The target is an alpha/beta fold hydrolase from Streptomyces.

Target sequence: MAESVAHYDWGGDGPPLVLLHGLAGYAGEWEAVAVRLRARGHRVVAMDLRGHGDSERKPGDTGASAHARDVAGLLDRLGLGPAVLVGQSLGGRVALRTAHEHPRLVRALALVEADARPASDVRPT

Starting nanobody, numbered sequentially along its chain: QVKLEESGGGSVQTGGSLRLTCAASGRIDSSYVMGWFRQAPGKEREFVSGIILGDGHSGYADSVKGRFTISRDNAKNTVDLQMNSLKPEDTAIYYCAALKGNYITTRASRWDYWGQGTQVTVSS

Co-folded model of the target and the binder:
Amino acid sequence: MAESVAHYDWGGDGPPLVLLHGLAGYAGEWEAVAVRLRARGHRVVAMDLRGHGDSERKPGDTGASAHARDVAGLLDRLGLGPAVLVGQSLGGRVALRTAHEHPRLVRALALVEADARPASDVRPT
Amino acid sequence: QVKLEESGGGSVQTGGSLRLTCAASGRIDSSYVMGWFRQAPGKEREFVSGIILGDGHSGYADSVKGRFTISRDNAKNTVDLQMNSLKPEDTAIYYCAALKGNYITTRASRWDYWGQGTQVTVSS
């Protein structure tokens, strides 16, 4: 079953975006991007992927299907969907798997290469 | 730097209502989020509701959606939690909390400021 994941909710009434961080990251890295997307009218949410941030740090299953179930579970708990999934690195792979396994929950994908925060703010975990 | 004081707790029968108020003092402004957590005996604190002071976006735990309403009054620096259709499962100490930021998070460890708590008891 989907794990209970930690998330950040910037609000908004428009089409939902779910922001998915990369390896060794966490959802708070998206803050500057989330503020700009919120200002443009989107509903903006980010989650800590399993094994990261304030989500379960020692999950029993780290496979792509487990990550996808986590995204689907978050959308269900928040009453959101279909959403655009914005993914960087690992988050991009999670977004792709979620679109494959839960296509009715995913409106579109945006795969990004750039770090969501200035490099000077990155901390090893 | 921010102090939080809860009021409005008490005892009520199942189906009743209570209104909690959190008054904030110190350096609090529209760059903050305020909200409520609760802790029942033997359980961890859990998120109840939050509101972004800058734009009024609010969020709720699934267990209280449709029954509880959070609202803000930025002129008074207060946040209210209207609790309707109360159940015995809502019995807990309710804590006001605040964090500097423009997001609501369900993780208690991310909230920087806490009140002392107010008891809510819902009897059968």
């Amino acid at each position: 079953m989907a794990e209970s994941v930690a998330h950040y909710d910037w609000g908004g009434d428009g089409p939902p975006l779910v922001l998915l961080h990369g390896l060794a990251g966490y959802a708070g890295e998206w803050e500057a991007v989330a503020v700009r997307l919120r200002a443009r009218g989107h509903r903006v949410v980010a989650m800590d992927l399993r094994g990261h941030g304030d989500s379960e740090r020692k999950p029993g299953d780290t496979g792509a299907s487990a990550h996808a179930r986590d995204v689907a579970g978050l959308l269900d708990r928040l009453g959101l969907g279909p959403a655009v999934l914005v993914g960087q690195s690992l988050g991009g792979r999670v977004a792709l798997r979620t679109a494959h396994e839960h296509p009715r929950l995913v409106r579109a994908l945006a795969l990004v290469e750039a770090d969501a925060r200035p490099a000077s703010d990155v901390r090893p975990t | 730097q921010v102090k939080l004081e809860e009021s409005g707790g008490g005892s009520v029968q199942t189906g009743g209502s209570l209104r909690l108020t959190c008054a904030a003092s110190g350096r609090i402004d529209s760059s903050y989020v305020m909200g409520w957590f609760r802790q029942a005996p033997g359980k961890e604190r859990e998120f109840v509701s939050g509101i972004i002071l800058g734009d009024g976006h609010s969020g709720y735990a699934d267990s209280v959606k449709g029954r509880f309403t959070i609202s803000r009054d930025n002129a008074k620096n207060t946040v209210d939690l209207q609790m309707n259709s109360l159940k015995p499962e809502d019995t807990a100490i309710y804590y006001c909390a605040a964090l500097k930021g423009n997001y609501i998070t369900t993780r208690a460890s991310r909230w920087d400021y806490w009140g002392q708590g107010t008891q809510v008891t819902v009897s059968s």

Every structure and outcome here is a computed prediction, and none has been measured.

Our first candidate makes two replacements in the nanobody, D55N in CDR2 and R110I in CDR3. The starting design has no reliable pose on the target, so we cannot say what Asp55 and Arg110 touch. According to the structural model, the pair decreases binding. The variant's placement is uncertain too, and the starting design remains the current lead.

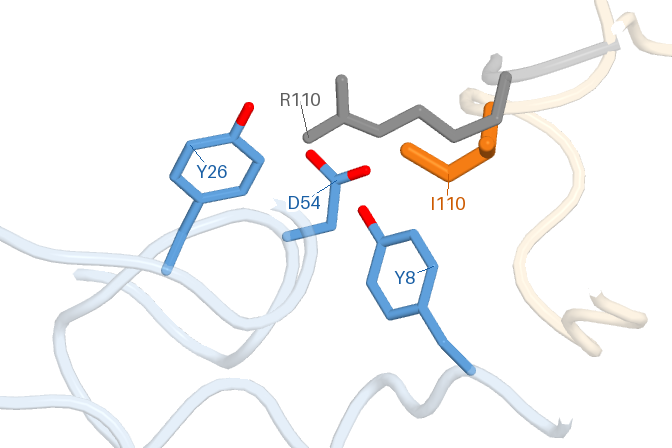
R110I near target Tyr8, Tyr26 and Asp54, with the old side chain gray, the new one orange and target residues blue. Only one of the repeated predictions is pictured each time, with dashes for its possible hydrogen bonds; only those that persist from model to model count as bonds in the text.

Next comes H57Y, at a CDR2 histidine whose partners are likewise unknown. The change is predicted to be about neutral for binding. The pose stays unresolved, and we keep His57.

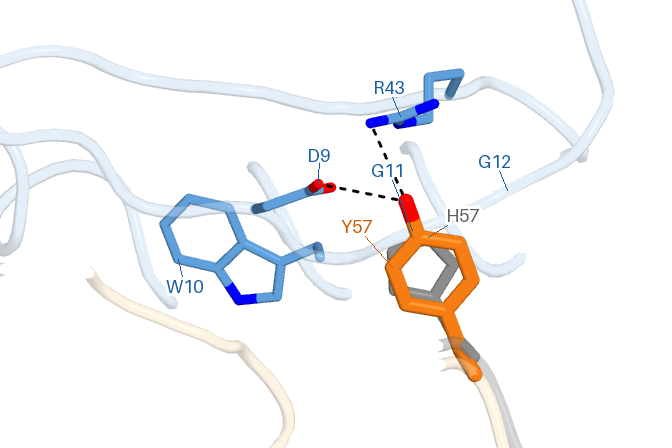
H57Y beside target Asp9, Trp10, Gly11 and Arg43.

R107I trades a CDR3 arginine for a branched hydrophobic residue. Relative to the current lead, it weakens the predicted association. There are no trustworthy contacts to tell us why.

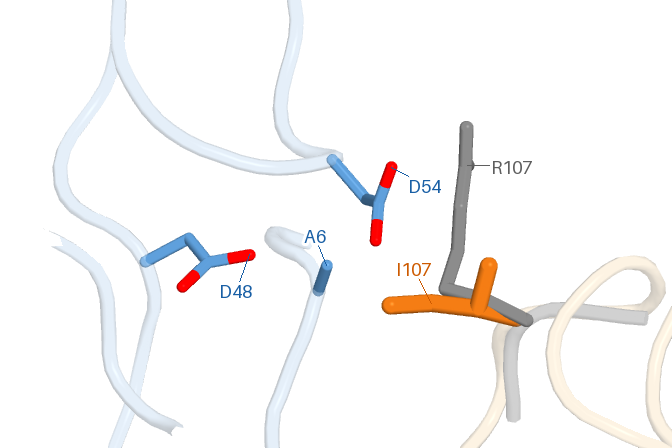
R107I with target Ala6, Asp48 and Asp54.

Now we change Arg110 alone, to asparagine. The R110N variant, modelled with the target, is seemingly a weaker binder. It has no clear pose, but both uncharged replacements here have come with setbacks, so the positive charge may matter.

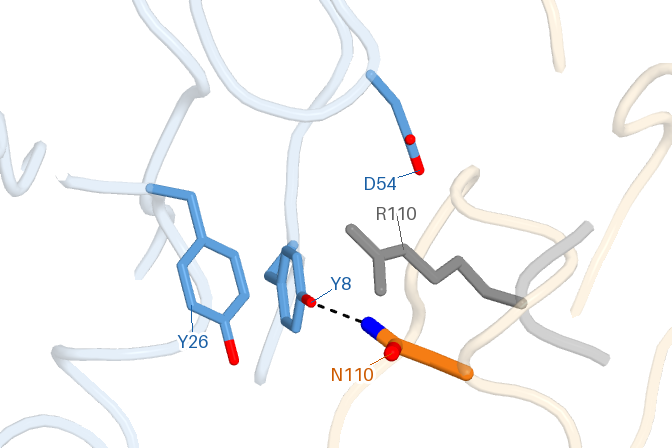
R110N near target Tyr8, Tyr26 and Asp54.

N102D turns a CDR3 amide into an acid of similar shape. In the model, this decreases binding. Extra negative charge may be unwelcome in this loop, although without a dependable pose that is only a guess.

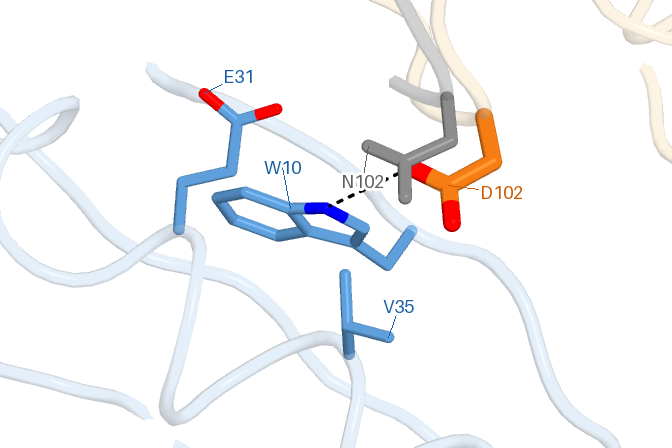
N102D among target Trp10, Glu31 and Val35.

Still working from the starting design, we remove a CDR3 acid with D112A. The change is predicted to help binding, and the nanobody now takes up a well-defined pose. Ala112 itself makes no lasting contact with the target, so the benefit is probably indirect. Losing the charge may reshape the loop or ease its approach to the target's acidic residues. We carry D112A forward.

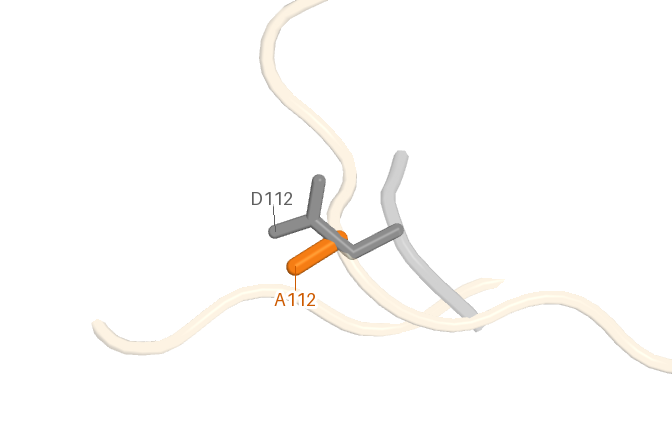
D112A, with no target residue close enough to be drawn.

The next candidate combines Y103W and S109Y in CDR3. Tyr103 rests against target Tyr8 and Trp10, while Ser109 just grazes target Asp54. Relative to the current lead, the pair greatly weakens the predicted association, and the defined pose is lost. Either larger side chain could be crowding the interface, but we cannot separate their effects.

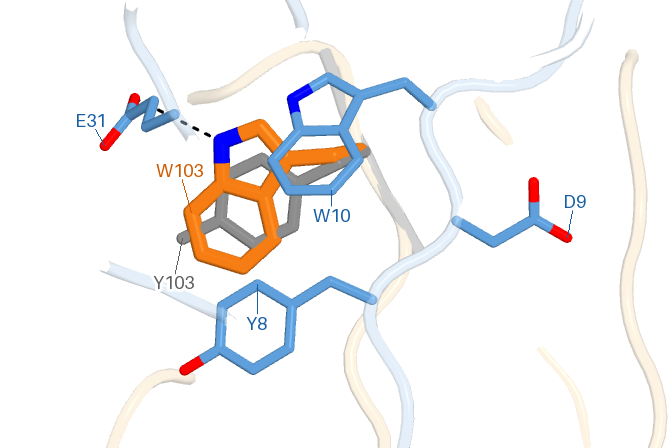
Y103W with target Tyr8, Asp9, Trp10 and Glu31.

Over in CDR2, D55Y replaces an aspartate that forms a salt bridge with Arg38, on a target helix. The modelled variant seems to bind about as well as before. Tyr55 lies against Arg38 and hydrogen-bonds both to it and to the backbone of target Trp10, perhaps just repaying the lost salt bridge. The current lead keeps Asp55.

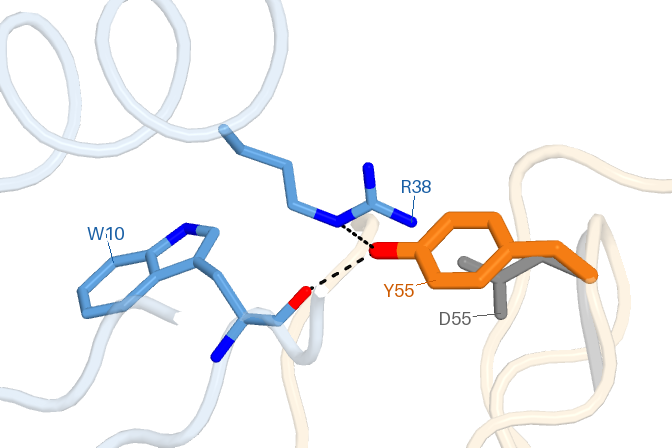
D55Y beside target Trp10 and Arg38.

Now we shorten two isoleucines, with I52V and I104G. Ile52, in CDR2, brushes target Asp9 and Trp10, and Ile104, in CDR3, pairs its backbone with that of Asp9. According to the model, binding decreases sharply, and no reliable pose remains. Glycine can still form backbone hydrogen bonds, but its flexibility may loosen the pairing with the target strand. I52V could also contribute.

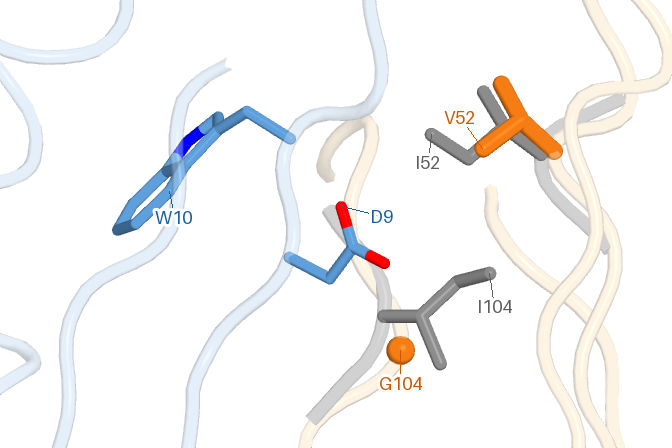
I104G and I52V laid onto the earlier design's pose, with target Asp9 and Trp10.

R107N replaces an arginine that leans on target Tyr8, Tyr26 and Asp54 and forms a salt bridge with that aspartate. The change is computed to be roughly neutral for binding. Asn107 stays against Asp54 and finds a hydrogen bond to target Asp48, suggesting that another polar contact can stand in for the charge pair. We retain Arg107.

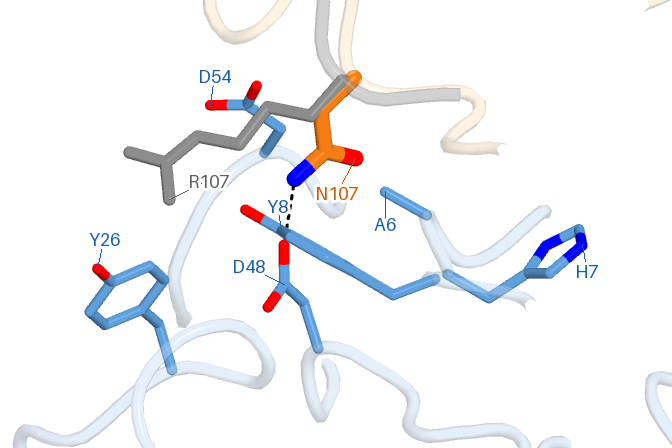
R107N among target Tyr8, Tyr26, Asp48 and Asp54.

Next door, T106E changes a threonine that hydrogen-bonds to the backbone of target His7. The predicted association is essentially unaltered. Glu106 gives up that bonding for a salt bridge with target Arg77, apparently an even trade, and Thr106 stays.

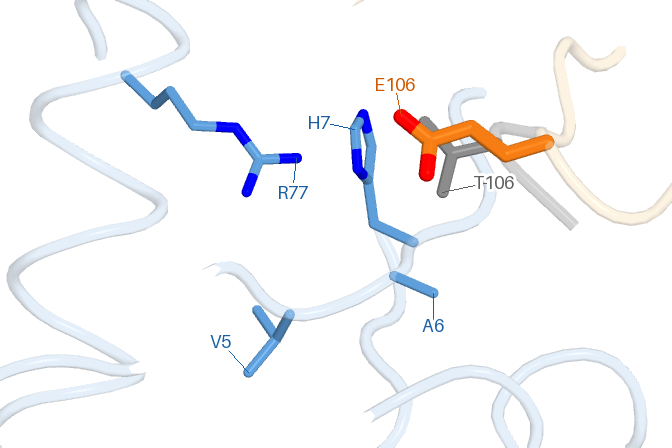
T106E with target Val5, Ala6, His7 and Arg77.

Consider R107D together with R110Y. Both arginines touch target Tyr8, with Arg110 also hydrogen-bonding to it, and they form salt bridges with target Asp54 and Glu31, respectively. The modelled variant appears to be a much weaker binder, and it cannot be placed with confidence. Removing both positive charges and adding a negative one probably suits this acidic patch poorly.

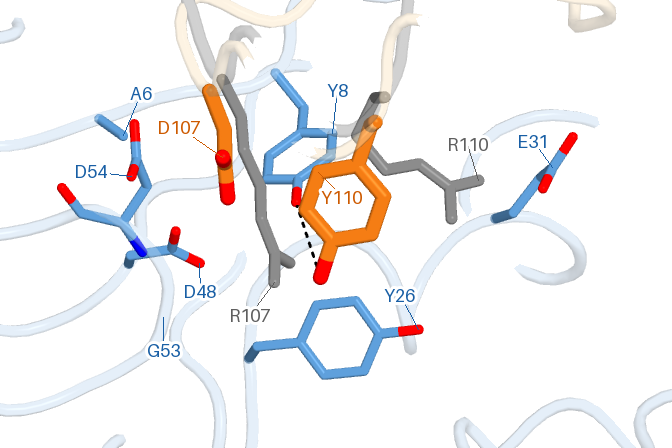
R107D and R110Y near target Tyr8, Tyr26, Glu31 and Asp54.

S109G removes the small side chain that skims target Asp54. According to the model, binding is largely unaffected. Gly109 has no persistent partner, which suggests the serine contributes little. The current lead is unchanged.

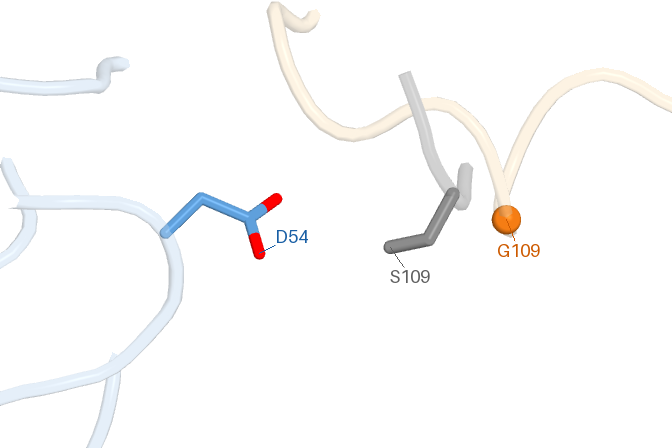
S109G beside target Asp54.

We now pair T106Y with S109R, changing the threonine bonded to the backbone of target His7 and the serine beside target Asp54. The combination is predicted to help binding. Tyr106 sets its ring against His7, while Arg109 has no stable contact. Aromatic packing may be responsible, or a longer-range attraction to the acidic surface, or both. The two replacements join D112A in the current lead.

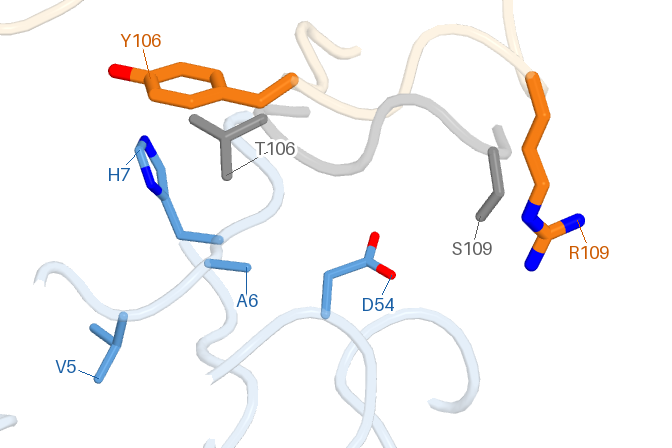
T106Y and S109R with target Val5, Ala6, His7 and Asp54.

On this background we revisit D55Y, with Asp55 still salt-bridged to target Arg38. Relative to the current lead, it greatly strengthens the predicted association. Tyr55 again lies against Arg38 and hydrogen-bonds to the backbone of target Trp10. Elsewhere, binder Ile52 settles against Trp10 and binder Asn102 gains hydrogen bonds to target Glu31, while binder Arg110 loses its hydrogen bond to target Tyr8.

Notice that this same replacement was neutral earlier. The altered CDR3 may allow both loops to fit better once the tyrosine is present. We keep D55Y.

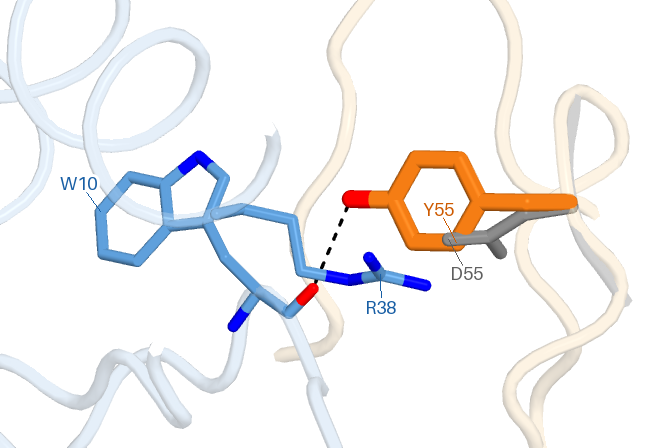
D55Y near target Trp10 and Arg38, with the old binder laid onto the new pose.

The next candidate carries Y106M and R110Q. Tyr106 contacts target His7, and Arg110 now sits against target Tyr26 and forms a salt bridge with target Asp54. In the modelled complex, this variant looks like a far weaker binder. Met106 still touches His7, along with target Ala6, but Gln110 only grazes target Tyr8. Binder Asn102 also loses its hold on target Glu31 and Val35. The missing salt bridge is a plausible cause, though either replacement could have shifted the loop.

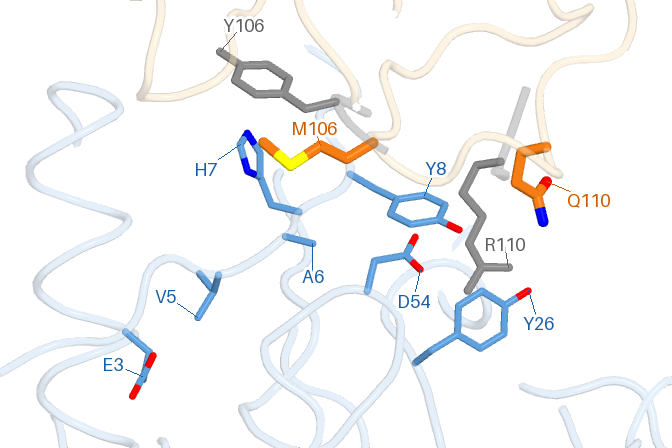
Y106M and R110Q among target Ala6, His7, Tyr8, Tyr26 and Asp54.

Back in CDR2, we combine I52V and H57Y. Ile52 touches target Trp10, while His57 hydrogen-bonds to target Asp9 and rests against it and Gly11. According to the structural model, the pair increases binding. Val52 makes no steady contact, but Tyr57 preserves the histidine's interactions and also reaches Trp10. Binder Thr105 gains a hydrogen bond to the target backbone at His7, and binder Arg107 loses one at Asp54.

Perhaps the smaller valine makes room for the larger ring. H57Y alone was neutral in the starting design, but neither replacement is isolated on this background. Both go forward.

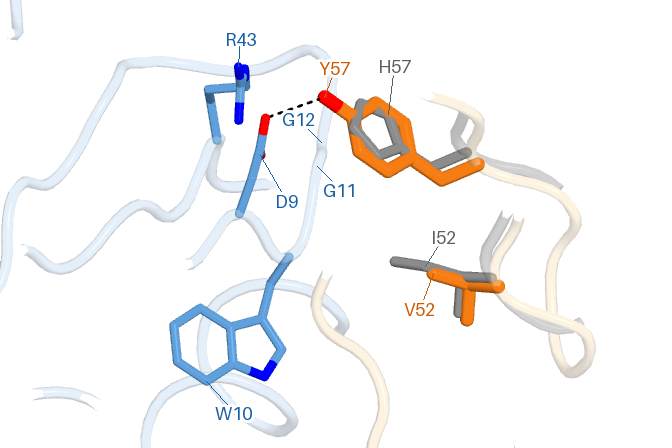
H57Y and I52V with target Asp9, Trp10, Gly11 and Arg43.

Now take N102G with R109S. Asn102 hydrogen-bonds to target Glu31 and touches Val35 on the same helix, and Arg109 by now forms a salt bridge with target Asp54. The change is predicted to hurt binding badly. Gly102 retains only the backbone hydrogen bond to Glu31, and Ser109 scarcely reaches Asp54, although binder Arg110 gains contact with target Tyr8. The lost side-chain interactions probably explain the drop, in unknown proportions.

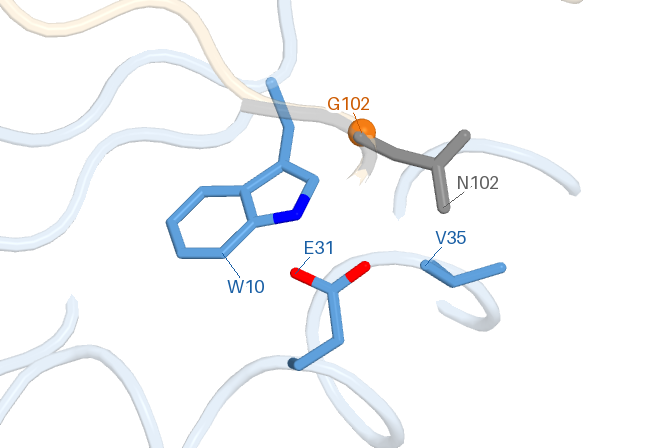
N102G beside target Trp10, Glu31 and Val35.

That leaves the design carrying I52V, D55Y, H57Y, T106Y, S109R and D112A as the best overall. Its modelled interface is well defined, and its predicted binding is far better than that of the starting nanobody.

Final sequence: QVKLEESGGGSVQTGGSLRLTCAASGRIDSSYVMGWFRQAPGKEREFVSGIVLGYGYSGYADSVKGRFTISRDNAKNTVDLQMNSLKPEDTAIYYCAALKGNYITYRARRWAYWGQGTQVTVSS

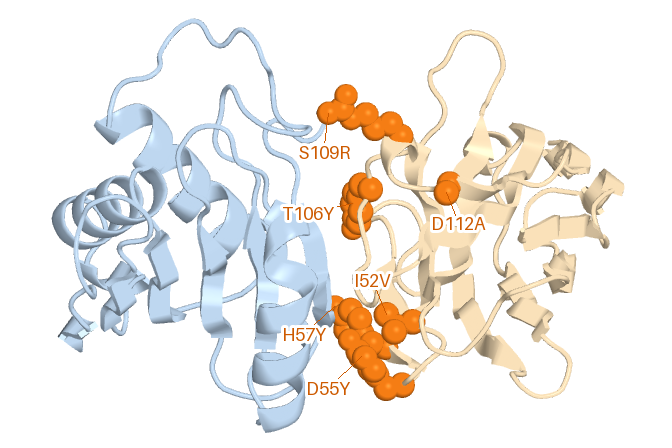
The whole final complex, with the target pale blue, the binder pale orange and side chains that differ from the start as orange spheres.

So what does this target want from a binder? Along its strand from His7 to Gly11, the predictions favor hydrogen bonds to the backbone, flanked by aromatic rings. Binder Ile104 and Thr105 supply such bonds, Tyr103 covers target Tyr8 and Trp10, and Tyr106 meets target His7. From CDR2, Tyr57 lies along the same strand and Tyr55 links it to target Arg38, though these two appear in improved designs only alongside other changes.

On either side, the predictions favor a neutral amide at binder position 102, facing target Glu31 and Val35, and arginines at binder positions 109 and 110, near target Asp54. Binder position 107 tolerates asparagine as well as arginine, and position 112 does better with alanine than aspartate.

They argue against an acid at binder position 102, isoleucine at 107 and giving up Arg110. With less certainty, because the replacements came in pairs, they also discourage an acid at 107, glycine at 102 or 104, and tryptophan at 103 together with tyrosine at 109.